# A helical minibinder against bacterial thymidylate kinase

The target is a bacterial thymidylate kinase, the enzyme that phosphorylates dTMP.

Target sequence: MPFIVFEGIDGCGKSTQIERLSGELRSLGISFILTREPGGTPLAEEIRRLLLKTQGEPPVPKTELLLYEAGRAQHVDTVINPALKDKKWVISDRFDSSTIAFQAAGRKLKPRDILNLNKYATSGLVPDLTILLDITTEESSRRMGKRANSTGVARDRFEVEKRDFYERVRKSYLQQAKKNSKRWLVIDGTLDVKKVSGLILAAFKRKKWLR

Starting binder: MSSAEAAKILSDFNSFIERALAGESDGDKAEAQRIGKALVENPYLLESLAMRHSGDDDDPEQNPFEILKRAMS

Folding the sequences together gives this model.
Amino acid sequence: MPFIVFEGIDGCGKSTQIERLSGELRSLGISFILTREPGGTPLAEEIRRLLLKTQGEPPVPKTELLLYEAGRAQHVDTVINPALKDKKWVISDRFDSSTIAFQAAGRKLKPRDILNLNKYATSGLVPDLTILLDITTEESSRRMGKRANSTGVARDRFEVEKRDFYERVRKSYLQQAKKNSKRWLVIDGTLDVKKVSGLILAAFKRKKWLR
Amino acid sequence: MSSAEAAKILSDFNSFIERALAGESDGDKAEAQRIGKALVENPYLLESLAMRHSGDDDDPEQNPFEILKRAMS
Repeated sequence: MPFIVFEGIDGCGKSTQIERLSGELRSLGISFILTREPGGTPLAEEIRRLLLKTQGEPPVPKTELLLYEAGRAQHVDTVINPALKDKKWVISDRFDSSTIAFQAAGRKLKPRDILNLNKYATSGLVPDLTILLDITTEESSRRMGKRANSTGVARDRFEVEKRDFYERVRKSYLQQAKKNSKRWLVIDGTLDVKKVSGLILAAFKRKKWLR
Repeated sequence: MSSAEAAKILSDFNSFIERALAGESDGDKAEAQRIGKALVENPYLLESLAMRHSGDDDDPEQNPFEILKRAMS
């Protein structure tokens, strides 16, 4: 049964498309689970809380990376692989490609370290299809917030640093998709919601996962 | 940077956002600019906060970066 992963920068529409796909699979009587990273198990959800907390000692980038990978190892062994063995579809909101995009490219951590850690944490599990909902950083900013009418120098540097980070992340996703074109589907996330859903279902029919 | 310095920057950020959301500190431009500068000078903290507040369903009125950004102006 397919292991399917949704990826993209913030505001790309992953939640909407996952919800729509879940409705389609239910209507077809297909057995599936929905899951997410960081998270997806009781232990991994505790790790998610540590990663997302905004009070107390913050994790340094290396610690942050190791927490993501620890949660992934638990998630793969106790949820994803068991569901696949039980002949269920697995639909995940993010997976190891997020760590390549955010930690390697975005945070500029060493790609070799992340590739080795991902291989270890996943025990070599690879998604059957990764769906990238691609939007520009400008479109992401528009969806996530409103324009501020300001010209302050500190604010300008703040916006540039944030956008530069997300541009590295988006570029990494596009590069991963180009290198793995057989296992990646890139969809323009600015398309109408129903059009995006239609493109996803068409890809599943081409792969003969749906009739 | 030290762990104490990183924690102070994040504590200042959180405190500012909590007061802004409670309606208590919506006009403190100088503090907002100081926090914004500290985050720019420590990009990995800024990136961490961006990832922590990333989500398709975030309310723009409740988004800490939009709150800080408006207050810096």

The starting design has 73 residues in four helices. Helix 1 lies against the target's T54 and P58, while helix 3 reaches toward its E64, F102 and F165. Helices 2, 3 and 4 surround the target's F158, and the loop after helix 3 runs past its D10 and K14.

All structures and binding effects here are computed, not measured, and may be mistaken. Each trial is compared with the baseline, the best design up to that point. Swaps always name binder residues.

## Helix 1

If the binder takes S11→Q, the complex is predicted to form about as readily as before. Neither serine nor glutamine holds a steady contact with the target here, and the baseline stays.

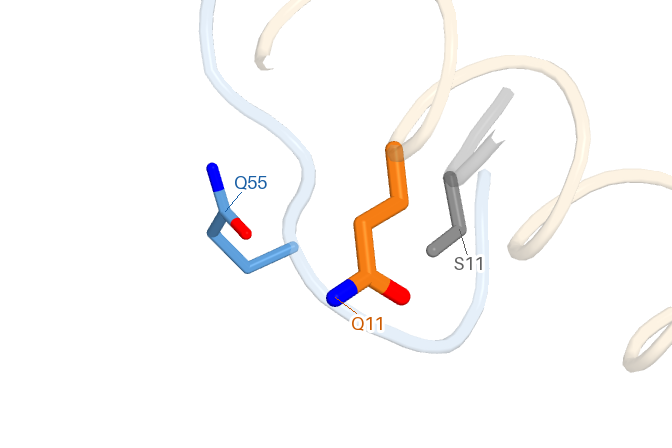
S11→Q near the target's Q55, with the old side chain gray, the new one orange and target residues blue. Throughout, dashed lines are the polar contacts of just the one model drawn; the discussion ignores those that don't recur across predictions.

For binding, S3→R presumably leaves the design on par with the baseline. The serine only grazes the target's E57, whereas arginine forms a salt bridge with it. An exposed ion pair may gain little over contact with water, and the swap is not kept.

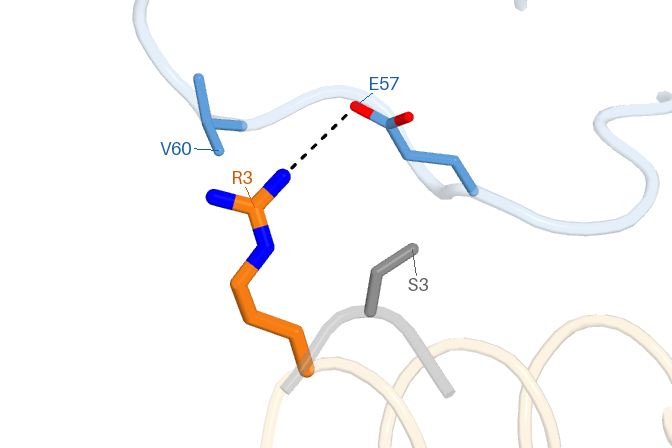
S3→R with the target's E57 and V60.

With N14→V, predicted affinity improves. The asparagine packs against the target's T54 and hydrogen-bonds to it, while valine merely brushes the target's L52, so the local contacts hardly explain the gain. The interface also adjusts elsewhere, with binder A7 settling on the target's P58 and binder A50 on its F102, which may be a better fit overall. V14 enters the baseline.

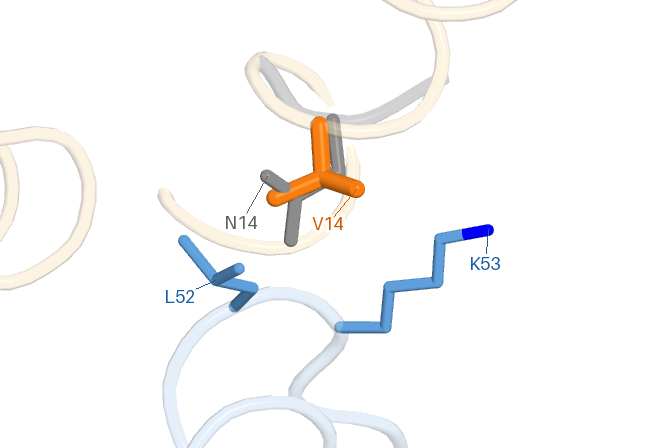
N14→V with the target's L52 and K53, the old binder overlaid on the new pose.

## Helix 4 and the outside of helix 1

One would expect the K69→L variant to bind more tightly than the baseline. The lysine has a salt bridge to the target's E159 but also sits near its positive R155 and K162. Leucine packs against the target's R155, F158 and E159, and its backbone hydrogen-bonds to R155. Less repulsion and more nonpolar contact probably outweigh the lost bridge, so L69 is carried forward.

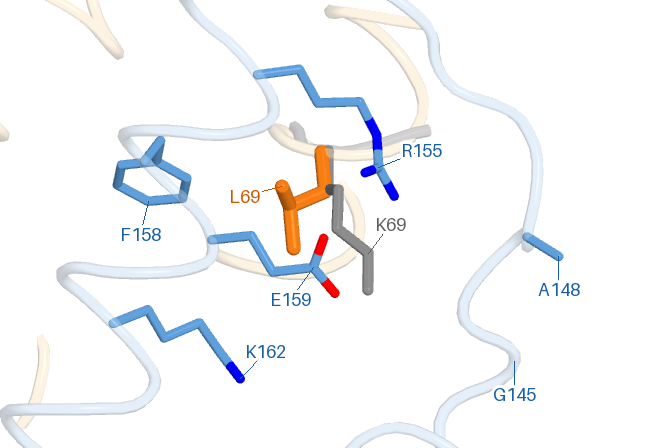
K69→L among the target's R155, F158, E159 and K162.

Take K8→Q, which makes no appreciable difference to predicted binding. Neither side chain steadily engages the target, and the baseline keeps its lysine.

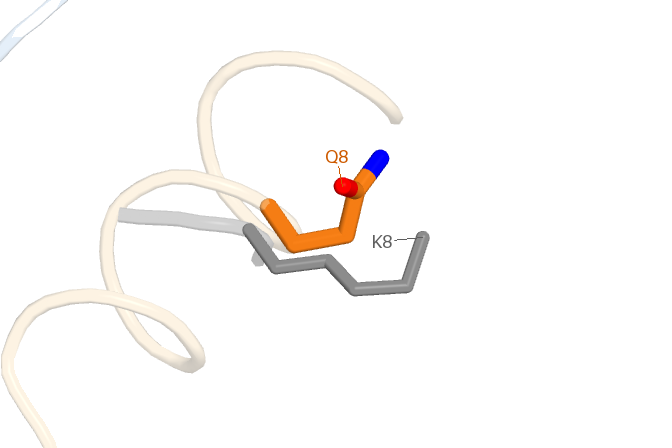
K8→Q, with no target residue close enough to draw.

S11→Q, tried on the present baseline, registers as no real change in modelled binding. Serine now skims the target's T54, and glutamine reaches the backbone of its G56. That hydrogen bond may simply replace one to water, and serine stays.

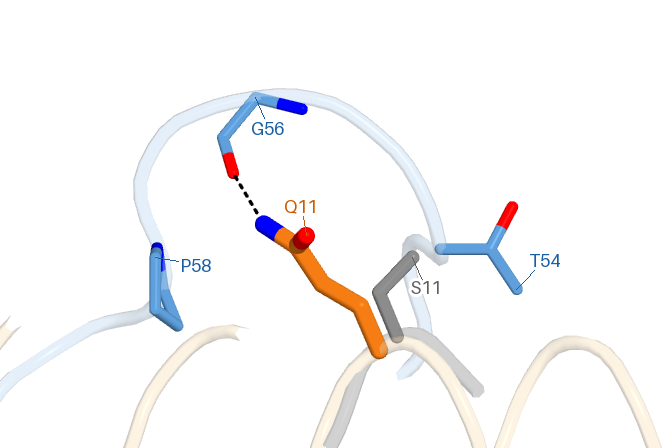
S11→Q with the target's T54, G56 and P58.

## Around the target's aromatic residues

If the binder takes L68→F, the complex is predicted to form less readily. Both side chains rest on the target's F158, so the contacts give no clear reason. Perhaps the rigid ring fits the space less comfortably. Leucine remains.

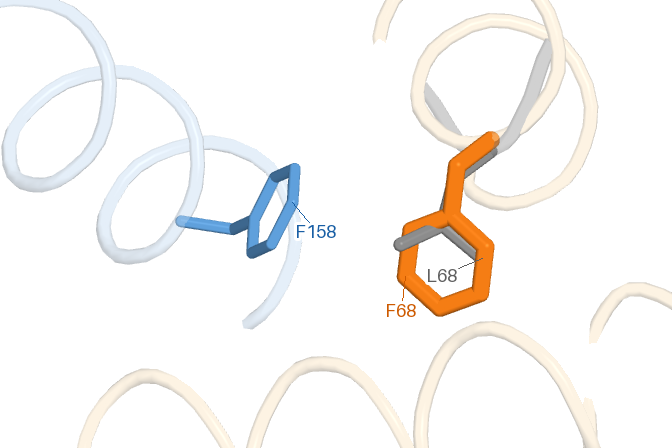
L68→F beside the target's F158.

As a binder, the A50→R variant is presumably far inferior to the baseline. Alanine lies against the target's F102 and F165, and with arginine no reliable binding arrangement emerges at all. A long, charged side chain probably cannot be accommodated against those rings, and the swap is dropped.

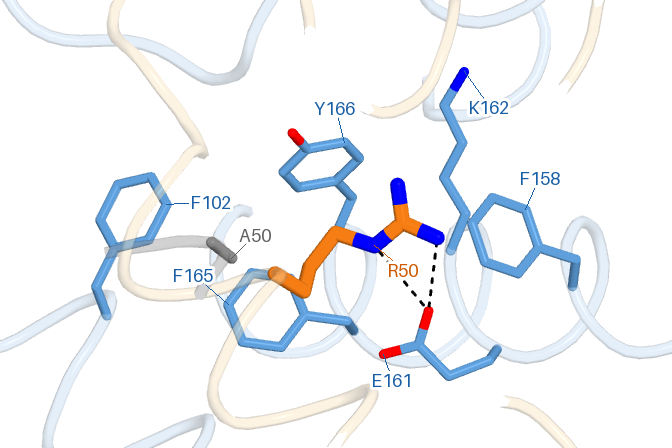
A50→R with the target's F102, F158, F165 and Y166.

With M51→V + D58→A, predicted affinity falls sharply. Methionine fits among the target's Y68, T99, F102 and Q103. The shorter valine keeps Y68 and F102 and meets R107 and F165, but loses T99 and Q103.

Meanwhile, binder D58 accepts hydrogen bonds from the backbone of the target's G11, K14 and S15. This is the phosphate-binding loop, well suited to an anion, and alanine gives up those bonds. Either loss could account for the decline, and neither swap is kept.

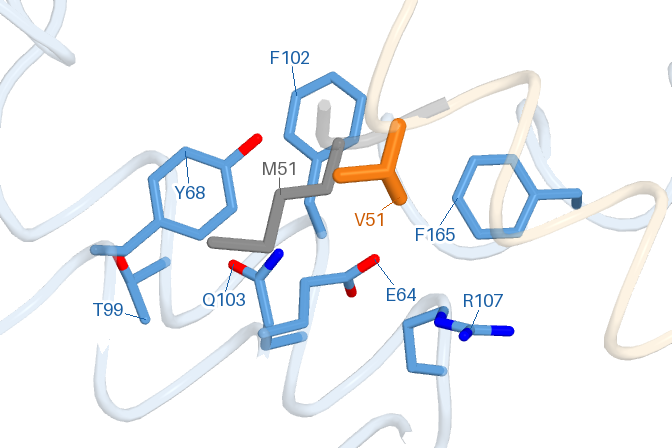
M51→V with the target's Y68, T99, F102 and Q103.

## Along helices 1, 2 and 4

One would expect G36→I + E66→R to bind far more weakly than the baseline. Glycine scarcely reaches the target's F158, whereas isoleucine presses on both F158 and A154. Glutamate rests on the target's M144 and pairs with its K162, but arginine loses the salt bridge and most of that packing. The whole binder shifts, possibly through crowding, charge reversal or both, and the pair is discarded.

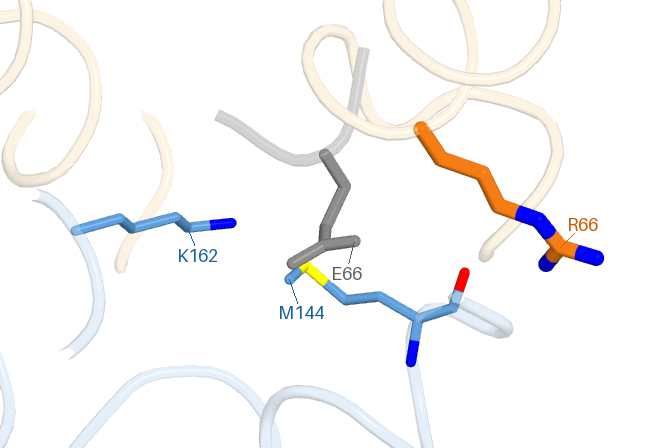
E66→R with the target's M144 and K162.

Now consider A7→L, which leaves predicted binding essentially unchanged. Both residues lie on the target's P58, and the larger one finds no additional partner. Alanine stays.

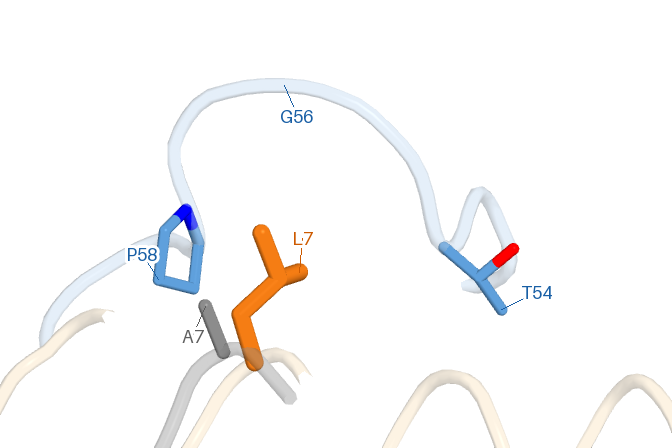
A7→L with the target's T54, G56 and P58.

## Helices 2 to 4

K37→E + E47→A registers as an improvement in modelled binding. Lysine has no stable target contact, while its replacement packs against the target's A154. At binder position 47, alanine keeps the contact with the target's F165 but gives up G106 and a salt bridge to R168. Removing a carboxylate from beside an aromatic ring may help, as may the new packing, but the trial cannot separate them. Both swaps join the baseline.

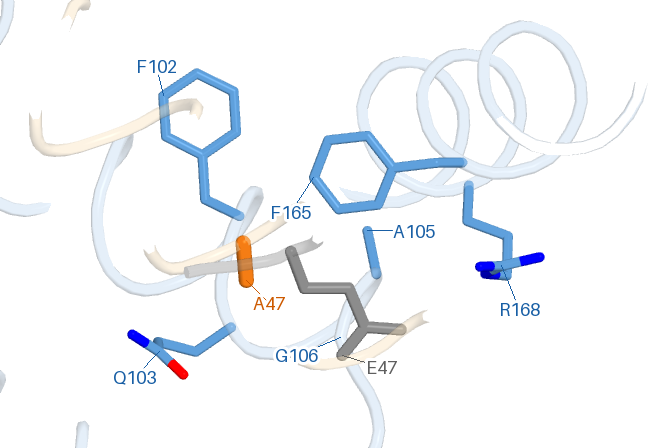
E47→A with the target's F102, G106, F165 and R168.

If the binder takes M72→Q, the complex is predicted to form less readily. Methionine spans the target's A154, R155 and F158, whereas glutamine holds only R155, with an added backbone hydrogen bond. A polar amide is probably a poorer cover for this nonpolar patch, so methionine remains.

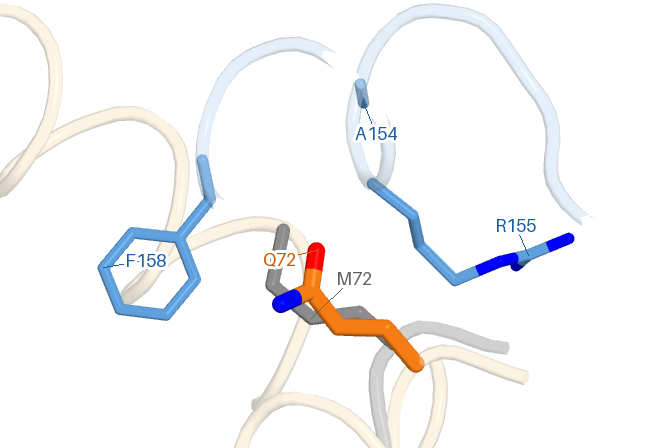
M72→Q with the target's A154, R155 and F158.

In terms of binding, L39→Q + R52→I presumably makes the design much worse than the baseline. Glutamine still touches the target's F158, but puts a polar group where leucine was. Isoleucine retains packing on the target's L51 and L52, yet loses arginine's salt bridge to E64 and hydrogen bond to the L51 backbone. Both changes are plausible causes, and neither is kept.

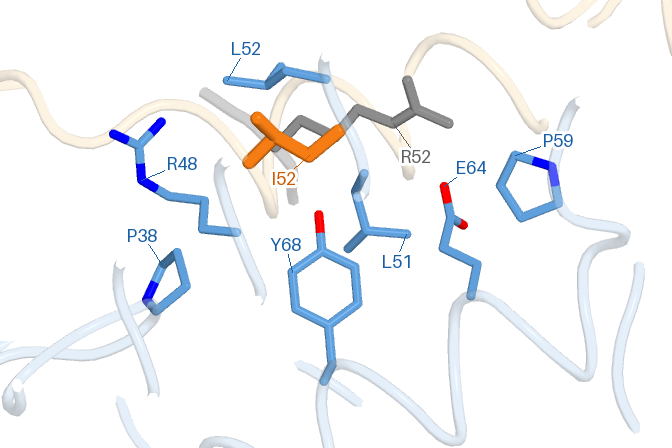
R52→I with the target's R48, L51, L52, E64 and Y68.

With R52→K, predicted affinity rises. Lysine preserves the salt bridge to the target's E64, the hydrogen bonds to its L51 and Y68, and the packing on its L52. Only the packing on L51 goes, which does not explain the gain, although the slimmer cation may fit more easily. K52 is carried forward.

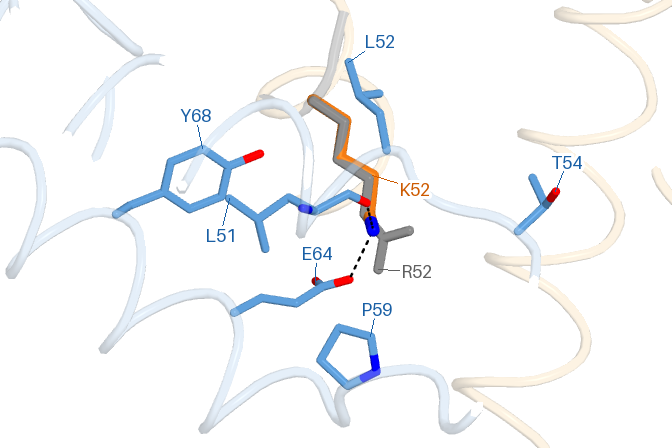
R52→K with the target's L51, L52, E64 and Y68.

One would expect the G36→P variant to bind far more weakly than the baseline. Proline makes fuller contact with the target's F158 than glycine does, but binder V40 loses that ring and binder E37 loses the target's A154. As with the isoleucine variant, added bulk may displace helix 2, and proline could also distort it. Glycine stays.

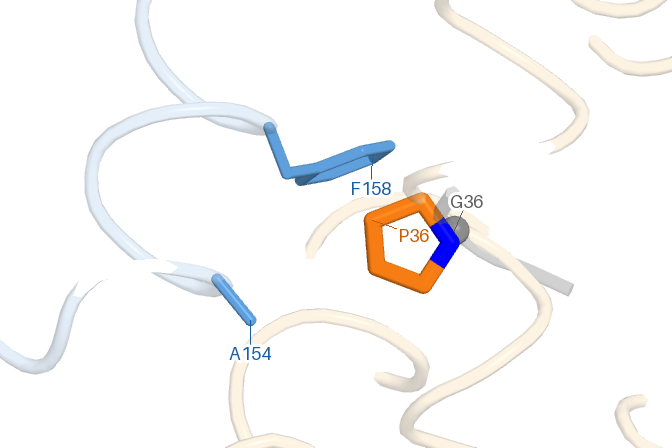
G36→P with the target's A154 and F158.

## The complete interface

The best design carries N14→V + K37→E + E47→A + R52→K + K69→L. It is predicted to bind far better than the start, with a confidently modelled interface.

Final binder: MSSAEAAKILSDFVSFIERALAGESDGDKAEAQRIGEALVENPYLLASLAMKHSGDDDDPEQNPFEILLRAMS

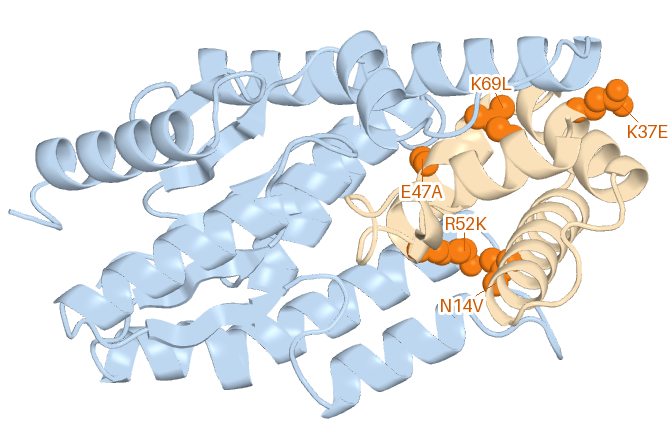
The final complex, target pale blue and binder pale orange, with side chains that differ from the start as orange spheres.

## What this target wants

The predictions favor nonpolar cover around the target's F158, supplied by binder L39, V40, L46, F65, L68, L69 and M72. Leucine is preferred to lysine at 69 and to phenylalanine at 68, and methionine to glutamine at 72. Against the target's F102 and F165, they favor small A50, with M51 reaching toward T99 and Q103. A47 and E37 are favored as a pair.

The best model also places charges where the target complements them: binder K52 at the target's E64, binder D58 in the phosphate-binding loop, and binder E66 at the target's K162. Lysine over arginine at 52 is tested alone, but the support for these charges, and for M51, comes from paired swaps.

On helix 1, the predictions favor valine at 14, while the swaps tried at 3, 7, 8 and 11 make little difference. They argue against arginine at 50 and against replacing G36, especially with proline. An extra salt bridge or hydrogen bond at the rim is not, by itself, enough to improve predicted binding.